Design review of an antibody Fv against 3-oxoacyl-ACP reductase

The antibody covered a surface of loops and adjoining helices on 3-oxoacyl-ACP reductase from Actinomycetota, where prolines and other nonpolar residues lie among a few charged ones. All structures and effects on binding described here came from computation, with no experiment behind them.

Target sequence: MAEALGMPSAVMDVCDTGALPAAVEEAAIALDGIDGLVHAAGRVLPEPVGAYTEESWDAVLDVNLRAQALLTQLLLPHLEKAAADGGSPAVVGISSIEGLAANPFIPAYCASKAGLLGMTRSMAAQLGPLGIRVNAVCPGFIHTPMLQIALDVEEIRASFEQAAPMGRLGQPQEVAAAVAFLMSPKASFITGTQLVVDGGVTSRHA

Starting antibody: VH: QVQLVQSGAEVKKPGASVKVSCKAFGYNFLDHGLHWVRQAPGQGLEWVGWIYPEFGNIRYAQKFQGRVTMTRDTSISTAYMELSRLRSDDTAVYYCARDFPIYYIALDSWGQGTMVTVSS VL: DIQMTQSPSSVSASVGDRVTIACQASQYVRDYVNWYQQRPGKAPQLLIYKASNLRSGVPSRFSGSGSGTDFTLTINSLQPEDFATYYCQQVLLIPLTFGGGTKLEIK

Predicted complex (target, then binder):
């Protein structure tokens, strides 16, 4: 994310929890402090009931849920400093419409994305008095590398496009706009909530 | 073009084992589950099990639990099904078939089939 | 295990006829049913997924319907190349069971 924006960045495996403290400190130096976190790393595995294992289940949860909890905790001193310096520190987690409504055959993914919403509410309640806001974005079907594998199956592509009242996939920049809003001071009274960016997929009566 | 190429026909005696291979072409092997389905001569289709290549996680129909092993070699995009303690009623054509990648289960590409004959 | 019962086991029909094949699940499967065509000596081919969705490239004379436990495959205006055996499959719970098949013979 930071590299795509032309900002300093560090490469790390969010599942390598031992490397996270050093990566956070490297980022703090490169950015001259940290006033925000956007957790956009995600993983989905096609693991229906009857097929998943402890290892494959954990592979999804570690990336989608645990990593954000650990990163938020490691960043806390930096977010506190940003608030004390008159900033508007914020955390945004990328959930999914799968955390609100679900497709079959991906229960670990859905659990991780729903769990992220619960975690967001609890963190917002604790960190609000410190001036730190915590929110989530719930994207629908967005044209990304992760989704492209499914989109290569024409029948699946058509299904996703028809699910949205807007009749198309969303684009990454449409999700990024929502994230940028929630990270900005314009969202100063917004914490503990989620913003759905799905072209109407979840708001329609079936 | 998606293609699944299976190993050749096998003749086995009761009590032996057979290992059938299925090599994938034209798509990313890690992105789709593979199923094994058999068909005894003149009979219908019977689901044997499936494997997801990325983690190698497997599930078998209860009927084959303890006798079937499904594996894969991701470096050569090949899946394997091994059936042990063969009996005459294991005589069948064995197919590998590719699943949709996520969100639904449907077998959208099939191998040519491998005839396994079990006779004394 | 969910049992899938197909009927009839065979049917004879003429070119141009409308043929309907039934499949019944032993318990509720919503719309998690696929249909396959198997021509003699060939591997099966996916025709319809999720009860009613026609696979890309399958002729429009094929259609599927049903939900719950009762499903149908319909062939309108039967063609000579439709001579084959047709199978339904439930994909809600493992084992992912197939119906017994319906052999379609052209008169």
């Amino acid at each position: 994310m930071a590299e795509a924006l032309g900002m300093p960045s560090a490469v790390m495996d969010v599942c390598d929890t031992g490397a996270l403290p050093a990566a956070v400190e490297e980022a703090a130096i490169a950015l001259d402090g940290i006033d925000g976190l956007v957790h956009a790393a995600g993983r989905v595995l096609p693991e229906p009931v009857g097929a998943y294992t402890e290892e494959s289940w954990d592979a999804v949860l570690d990336v989608n849920l645990r990593a954000q909890a650990l990163l938020t905790q490691l960043l806390l001193p930096h977010l506190e400093k940003a608030a004390a310096d008159g900033g508007s520190p914020a955390v945004v987690g990328i959930s999914s419409i799968e955390g609100l409504a679900a497709n079959p055959f991906i229960p670990a993914y859905c659990a991780s994305k729903a769990g992220l919403l619960g975690m967001t509410r609890s963190m917002a309640a604790q960190l609000g008095p410190l001036g730190i806001r915590v929110n989530a974005v719930c994207p629908g079907f967005i044209h990304t590398p992760m989704l492209q594998i499914a989109l290569d199956v024409e029948e699946i592509r058509a299904s996703f496009e028809q699910a949205a009242p807007m009749g198309r996939l969303g684009q990454p920049q449409e999700v990024a706009a929502a994230v940028a809003f929630l990270m900005s001071p314009k969202a100063s009274f917004i914490t503990g909530t989620q913003l759905v960016v799905d072209g109407g997929v979840t708001s329609r009566h079936a | 073009q998606v293609q699944l190429v299976q190993s050749g026909a096998e003749v086995k005696k009761p009590g032996a084992s057979v290992k059938v291979s299925c090599k994938a072409f034209g798509y990313n092997f890690l992105d789709h589950g593979l199923h094994w389905v058999r068909q005894a001569p003149g009979q219908g289709l019977e689901w044997v099990g499936w494997i997801y290549p990325e983690f190698g996680n497997i599930r078998y129909a209860q009927k084959f639990q303890g006798r079937v092993t499904m594996t894969r070699d991701t470096s050569i995009s090949t899946a394997y099904m091994e059936l042990s303690r063969l009996r005459s009623d294991d005589t069948a054509v064995y197919y590998c078939a590719r699943d949709f990648p996520i969100y639904y289960i449907a077998l959208d590409s099939w191998g040519q089939g491998t005839m396994v004959t079990v006779s004394s | 295990d969910i049992q899938m019962t197909q009927s009839p086991s065979s049917v004879s029909a003429s070119v141009g006829d409308r043929v309907t094949i039934a499949c019944q699940a032993s318990q509720y499967v919503r719309d998690y049913v696929n249909w396959y065509q198997q021509r003699p000596g060939k591997a099966p081919q996916l025709l319809i997924y999720k009860a009613s969705n026609l696979r890309s490239g399958v002729p429009s004379r094929f259609s599927g319907s049903g939900s719950g436990t009762d499903f149908t495959l319909t062939i309108n205006s039967l063609q000579p190349e439709d001579f084959a055996t047709y199978y339904c499959q439930q994909v809600l719970l493992i084992p992912l069971t197939f119906g017994g098949g319906t052999k379609l013979e052209i008169k």

Numbering is sequential along each chain, not by an antibody scheme. The starting antibody served as the current lead until a mutant displaced it.

Changing heavy-chain tyrosine 103 to proline lowered predicted affinity. This CDR-H3 tyrosine had rested against target Asn103, Ile106 and Phe160. The mutant could not be placed reliably, but proline removes the aromatic ring and restricts the backbone, and either might have mattered.

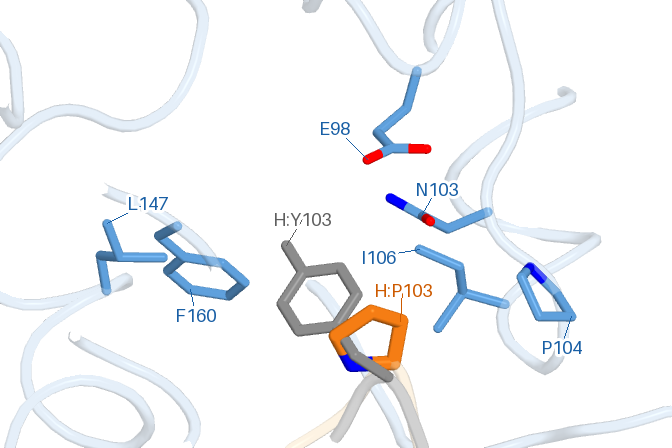
Heavy-chain tyrosine 103 (gray) to proline (orange), with target residues including Asn103, Ile106 and Phe160 in blue. Here and below, any dashes link polar atoms that lie close in one sampled model; some don't hold up in repeat predictions, and the text doesn't count them.

With heavy-chain phenylalanine 55 changed to valine, the mutant came out behind in the prediction. The CDR-H2 ring had touched target Arg43, Leu45, Glu55 and Ala59. Valine was probably too short to span that patch, although no dependable model showed this.

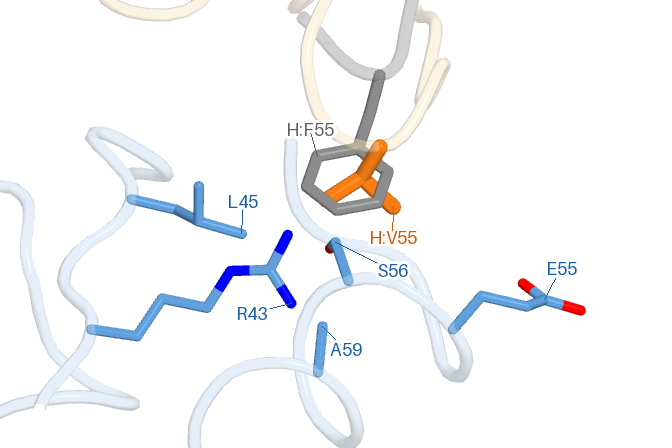
Heavy-chain phenylalanine 55 to valine, with target Arg43, Leu45, Glu55 and Ala59.

The replacement of heavy-chain asparagine 57 with tryptophan decreased predicted affinity. The CDR-H2 asparagine had hydrogen-bonded to the backbone of target Ala51. The new arrangement was uncertain, but a bulky indole would be unlikely to reproduce a small amide's bond.

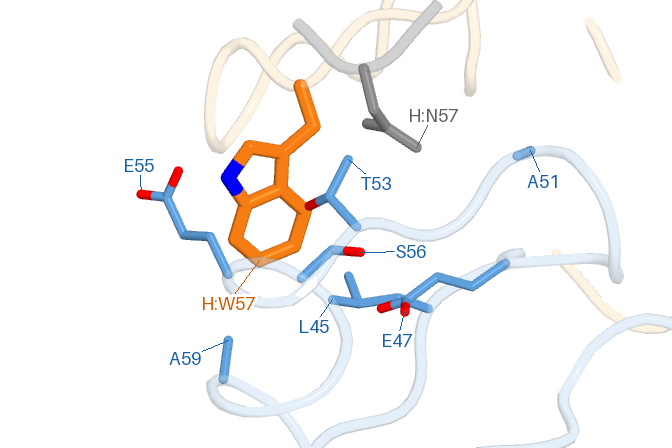
Heavy-chain asparagine 57 to tryptophan, with target Glu47, Ala51 and Thr53.

The next mutant combined heavy-chain phenylalanine 55 to histidine with heavy-chain isoleucine 105 to leucine, and predicted affinity fell. Histidine made the ring beside target Leu45 more polar, while leucine reshaped a CDR-H3 side chain that had met target Phe105. No reliable structure emerged, and neither replacement could be blamed alone.

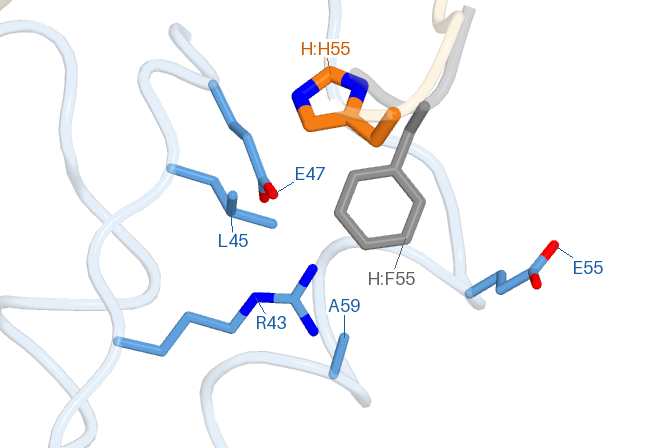
Heavy-chain phenylalanine 55 to histidine, with target Arg43, Leu45 and Glu55.

Heavy-chain asparagine 57 to isoleucine came out behind in the prediction. An isoleucine side chain cannot hydrogen-bond to target Ala51. Its placement was unresolved, but together with the tryptophan result this suggested a preference for a small polar residue.

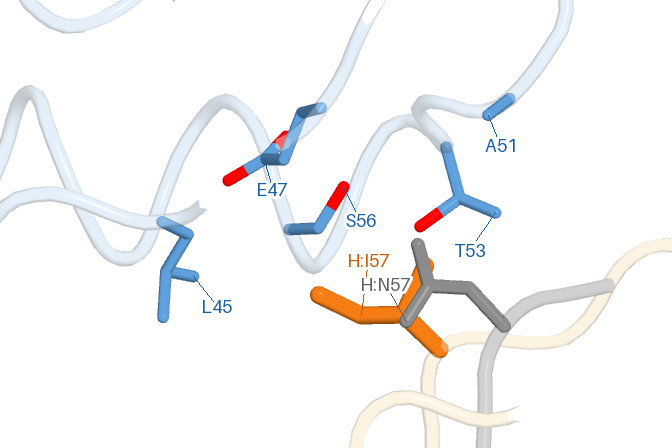
Heavy-chain asparagine 57 to isoleucine, with target Glu47, Ala51 and Thr53.

When heavy-chain histidine 32 was changed to phenylalanine, predicted affinity rose, and the mutant became the current lead. The CDR-H1 histidine had made no consistent contact, whereas phenylalanine reached target Ile149, plausibly a better match for a nonpolar ring. Elsewhere, heavy-chain Trp50 gained contact with target Gly50, and heavy-chain Asn57 with target Thr53.

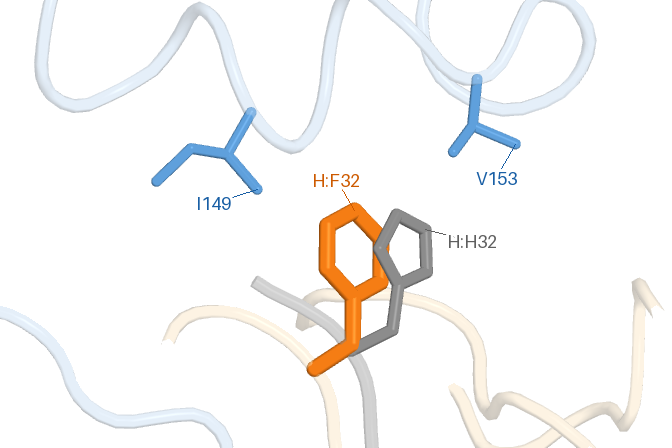
Heavy-chain histidine 32 to phenylalanine, with target Ile149 and Val153.

Heavy-chain asparagine 57 to tyrosine, heavy-chain tyrosine 103 to methionine and light-chain tyrosine 32 to phenylalanine together made predicted affinity fall sharply. In the current lead, heavy-chain Asn57 hydrogen-bonded to target Glu47 and the Ala51 backbone, heavy-chain Tyr103 bonded to target Glu98, and light-chain Tyr32 lay against target Pro104 and Phe105. Losing those bonds may have contributed, but the mutant gave no trustworthy structure.

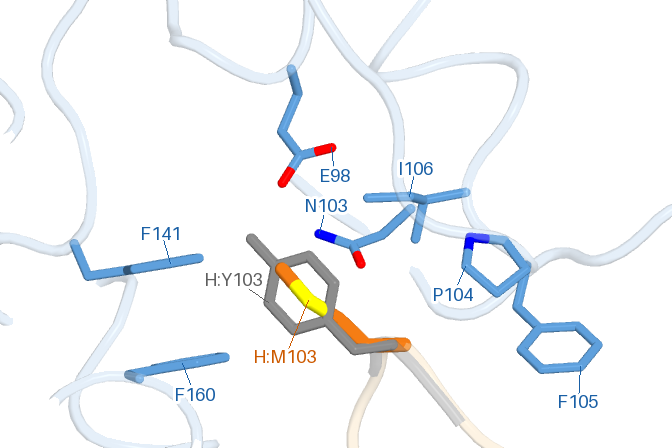
Heavy-chain tyrosine 103 to methionine, with target Glu98, Asn103, Ile106 and Phe160.

Three heavy-chain replacements followed: arginine 59 to threonine, isoleucine 102 to tyrosine and isoleucine 105 to phenylalanine. The modelled interface improved, and all were kept. Threonine gave up arginine's hydrogen bond to the target Gly50 backbone and touched target Ala51. Heavy-chain Tyr102 met target Val44 instead of Pro46, Ile106 and Ala150, while heavy-chain Phe105 met target Pro48 instead of target Phe105. Heavy-chain Trp50 left target Pro48, Gly50 and Ala51 for Pro46, and heavy-chain Tyr52 gained target Leu45. Broad aromatic faces may have suited this nonpolar loop, though no replacement was tested alone.

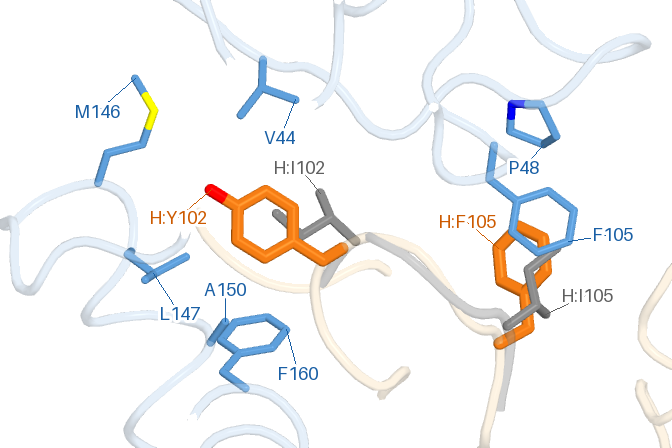
Heavy-chain isoleucine 102 to tyrosine and isoleucine 105 to phenylalanine, with target Val44, Pro48 and Phe105.

With heavy-chain threonine 59 to isoleucine, heavy-chain phenylalanine 105 to leucine and light-chain tyrosine 49 to lysine, predicted affinity decreased. Isoleucine added target Gly50, leucine retained target Pro48, and the framework lysine formed a salt bridge with target Glu155. These contacts did not explain the decline. Changes in CDR-H3 might have, since heavy-chain Pro101, Tyr102 and Tyr103 lost target Ile149, Val44 and Asn103 respectively, despite gains nearby.

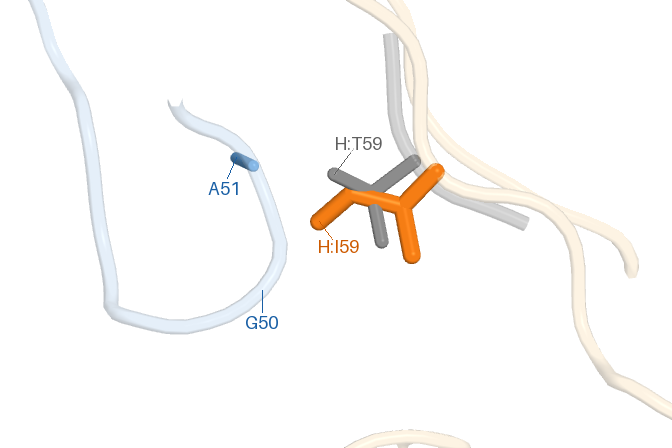
Heavy-chain threonine 59 to isoleucine, with target Gly50 and Ala51.

Another mutant carried heavy-chain tryptophan 50 to leucine, heavy-chain phenylalanine 105 to tyrosine and light-chain arginine 55 to tyrosine, and the modelled interface deteriorated. The smaller leucine lost target Pro46, and the CDR-L2 salt bridge to target Glu155 gave way to a glancing contact. Heavy-chain Tyr105 stayed on target Pro48, but the antibody shifted, and heavy-chain Asp31 and Pro101 left target Ile149. The missing indole and positive charge were both plausible causes.

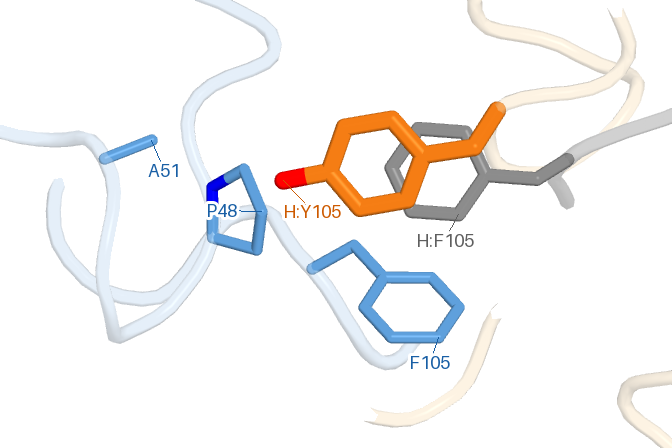
Heavy-chain phenylalanine 105 to tyrosine, with target Pro48, Ala51 and Phe105.

Pairing heavy-chain aspartate 99 to serine with light-chain isoleucine 94 to tryptophan increased predicted affinity, and both entered the current lead. The CDR-L3 isoleucine had only grazed target Pro48 and Ala51, while the larger tryptophan settled against them. Neither residue at heavy-chain position 99 made steady contact, although an effect on loop shape was possible. Heavy-chain Phe32 gained target Val153, heavy-chain Phe100 gained target Ile149, and heavy-chain Asn57 bonded to the target Pro46 backbone, as heavy-chain Pro101 left the helix bearing target Ile149.

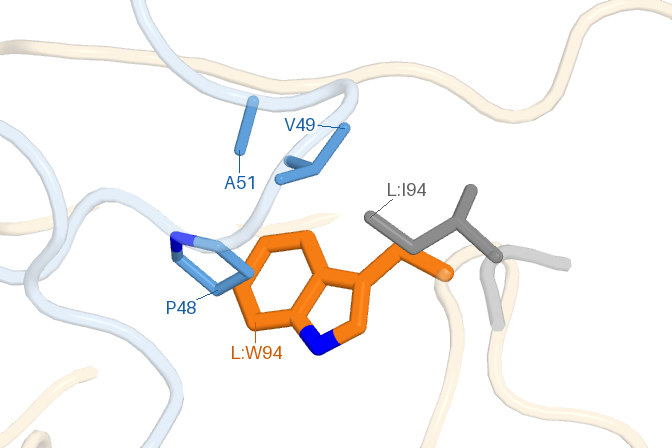
Light-chain isoleucine 94 to tryptophan, with target Pro48, Val49 and Ala51.

Returning heavy-chain tyrosine 102 to isoleucine and light-chain tryptophan 94 to isoleucine put the mutant far behind in the prediction. By then, the tyrosine hydrogen-bonded to the target Val44 backbone and lay against Val44, Leu45, Pro46 and Ile106, while the tryptophan covered target Pro48 and Ala51. Both isoleucines merely brushed the target, which supported the value of the large rings without separating their contributions.

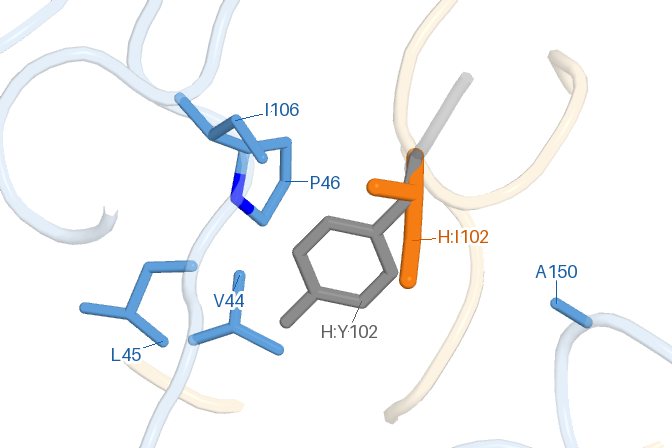
Heavy-chain tyrosine 102 to isoleucine, with target Val44, Leu45, Pro46 and Ile106.

After heavy-chain phenylalanine 55 was changed to tyrosine, predicted affinity fell. The ring kept target Leu45, Ser56 and Ala59 and exchanged target Glu55 for Arg43, which offered no clear explanation. Alongside valine and histidine, however, the result suggested that this site favored a large, fully nonpolar side chain.

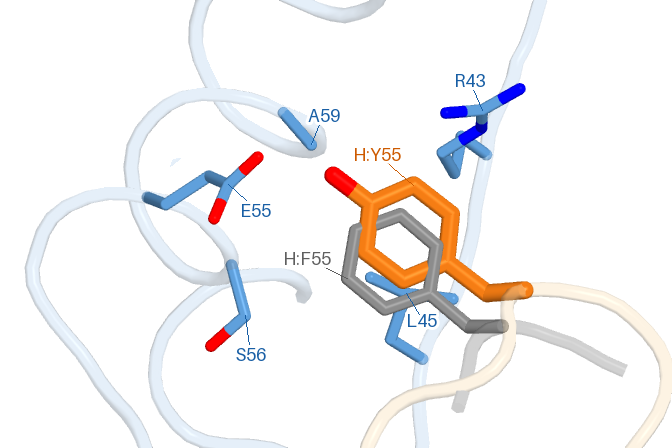
Heavy-chain phenylalanine 55 to tyrosine, with target Arg43, Leu45, Glu55 and Ala59.

With heavy-chain proline 101 to leucine and heavy-chain tyrosine 103 to phenylalanine, the modelled interface deteriorated markedly. Leucine kept target Pro46 and added Ile106, while phenylalanine kept target Ile156 but traded Asn103 and Phe160 for Val153. Heavy-chain Asn57 lost its bond to target Pro46, and heavy-chain Phe32 and Phe100 lost target Val153. Proline's rigidity, tyrosine's hydroxyl or both may have helped position CDR-H3.

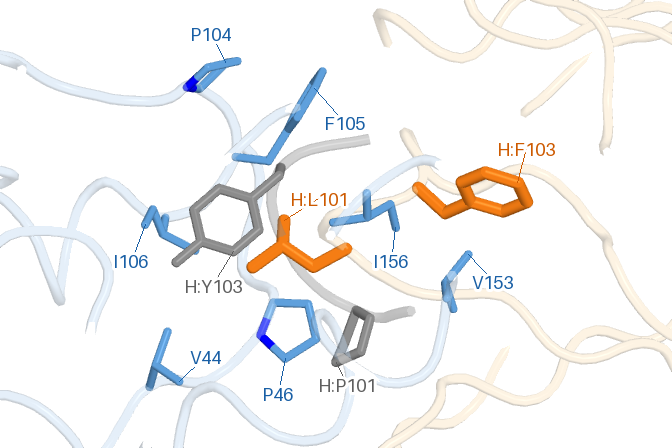
Heavy-chain proline 101 to leucine and tyrosine 103 to phenylalanine, with the old antibody overlaid on the new pose beside target Pro46, Ile106, Val153 and Ile156.

The heavy-chain replacements phenylalanine 55 to tyrosine, threonine 59 to arginine and aspartate 108 to alanine decreased predicted affinity greatly. Tyrosine hydrogen-bonded to target Arg43, arginine bonded to the target Gly50 backbone, and alanine removed a negative charge beside target Glu155. Each looked helpful locally, but the antibody shifted. Heavy-chain Phe32 and Phe100 lost target Val153 and Ile149 respectively, and heavy-chain Asn57 switched its backbone bond from target Pro46 to Ala51. That rearrangement may have outweighed the new bonds.

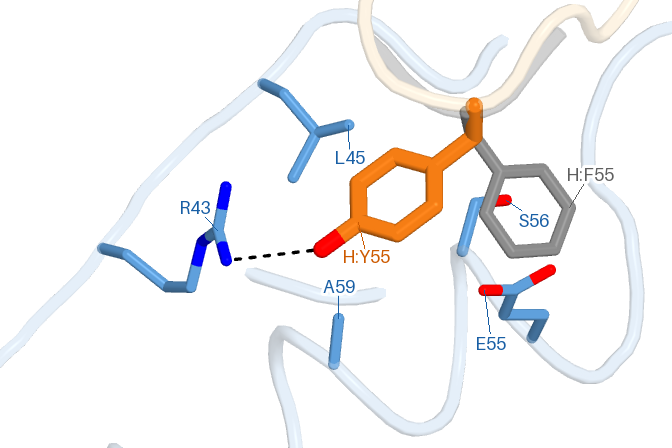
Heavy-chain phenylalanine 55 to tyrosine, with the old antibody overlaid on the new pose beside target Arg43, Leu45 and Glu55.

The best design carried heavy-chain Phe32, Thr59, Ser99, Tyr102 and Phe105 with light-chain Trp94. It came out far ahead of the starting antibody in the prediction, and its interface was modelled with confidence.

Final antibody: VH: QVQLVQSGAEVKKPGASVKVSCKAFGYNFLDFGLHWVRQAPGQGLEWVGWIYPEFGNITYAQKFQGRVTMTRDTSISTAYMELSRLRSDDTAVYYCARSFPYYYFALDSWGQGTMVTVSS VL: DIQMTQSPSSVSASVGDRVTIACQASQYVRDYVNWYQQRPGKAPQLLIYKASNLRSGVPSRFSGSGSGTDFTLTINSLQPEDFATYYCQQVLLWPLTFGGGTKLEIK

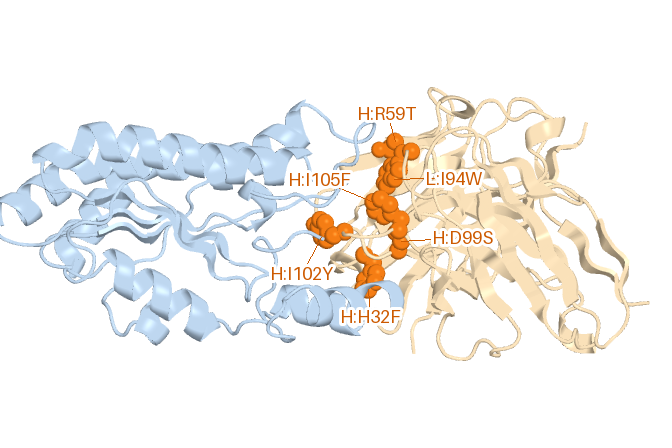
The final complex, with the target pale blue, the antibody pale orange and side chains that differ from the start as orange spheres.

Overall, the predictions favored aromatic coverage of the target loop from Val44 to Ala51, supplied by heavy-chain Trp50, Tyr52, Phe55, Tyr102 and Phe105 and light-chain Trp94. Nonpolar rings at heavy-chain positions 32 and 100 covered the target patch from Ile149 to Ile156, and heavy-chain Tyr103 reached target Asn103 and Phe160. The favored polar groups were the heavy-chain Asn57 amide and Tyr102 hydroxyl, both bonding to target backbone, with salt bridges from heavy-chain Glu54 to target Arg43 and from light-chain Arg55 to target Glu155.

In the heavy chain, the predictions disfavored smaller or more polar residues at position 55, bulky or nonpolar ones at 57, and proline at 103. Combined mutants also argued, less directly, against other replacements of heavy-chain Tyr103, against replacing heavy-chain Pro101 or light-chain Arg55, and against shrinking the rings on the target loop. Extra hydrogen bonds or salt bridges did not raise predicted affinity in mutants that also loosened the favored ring contacts.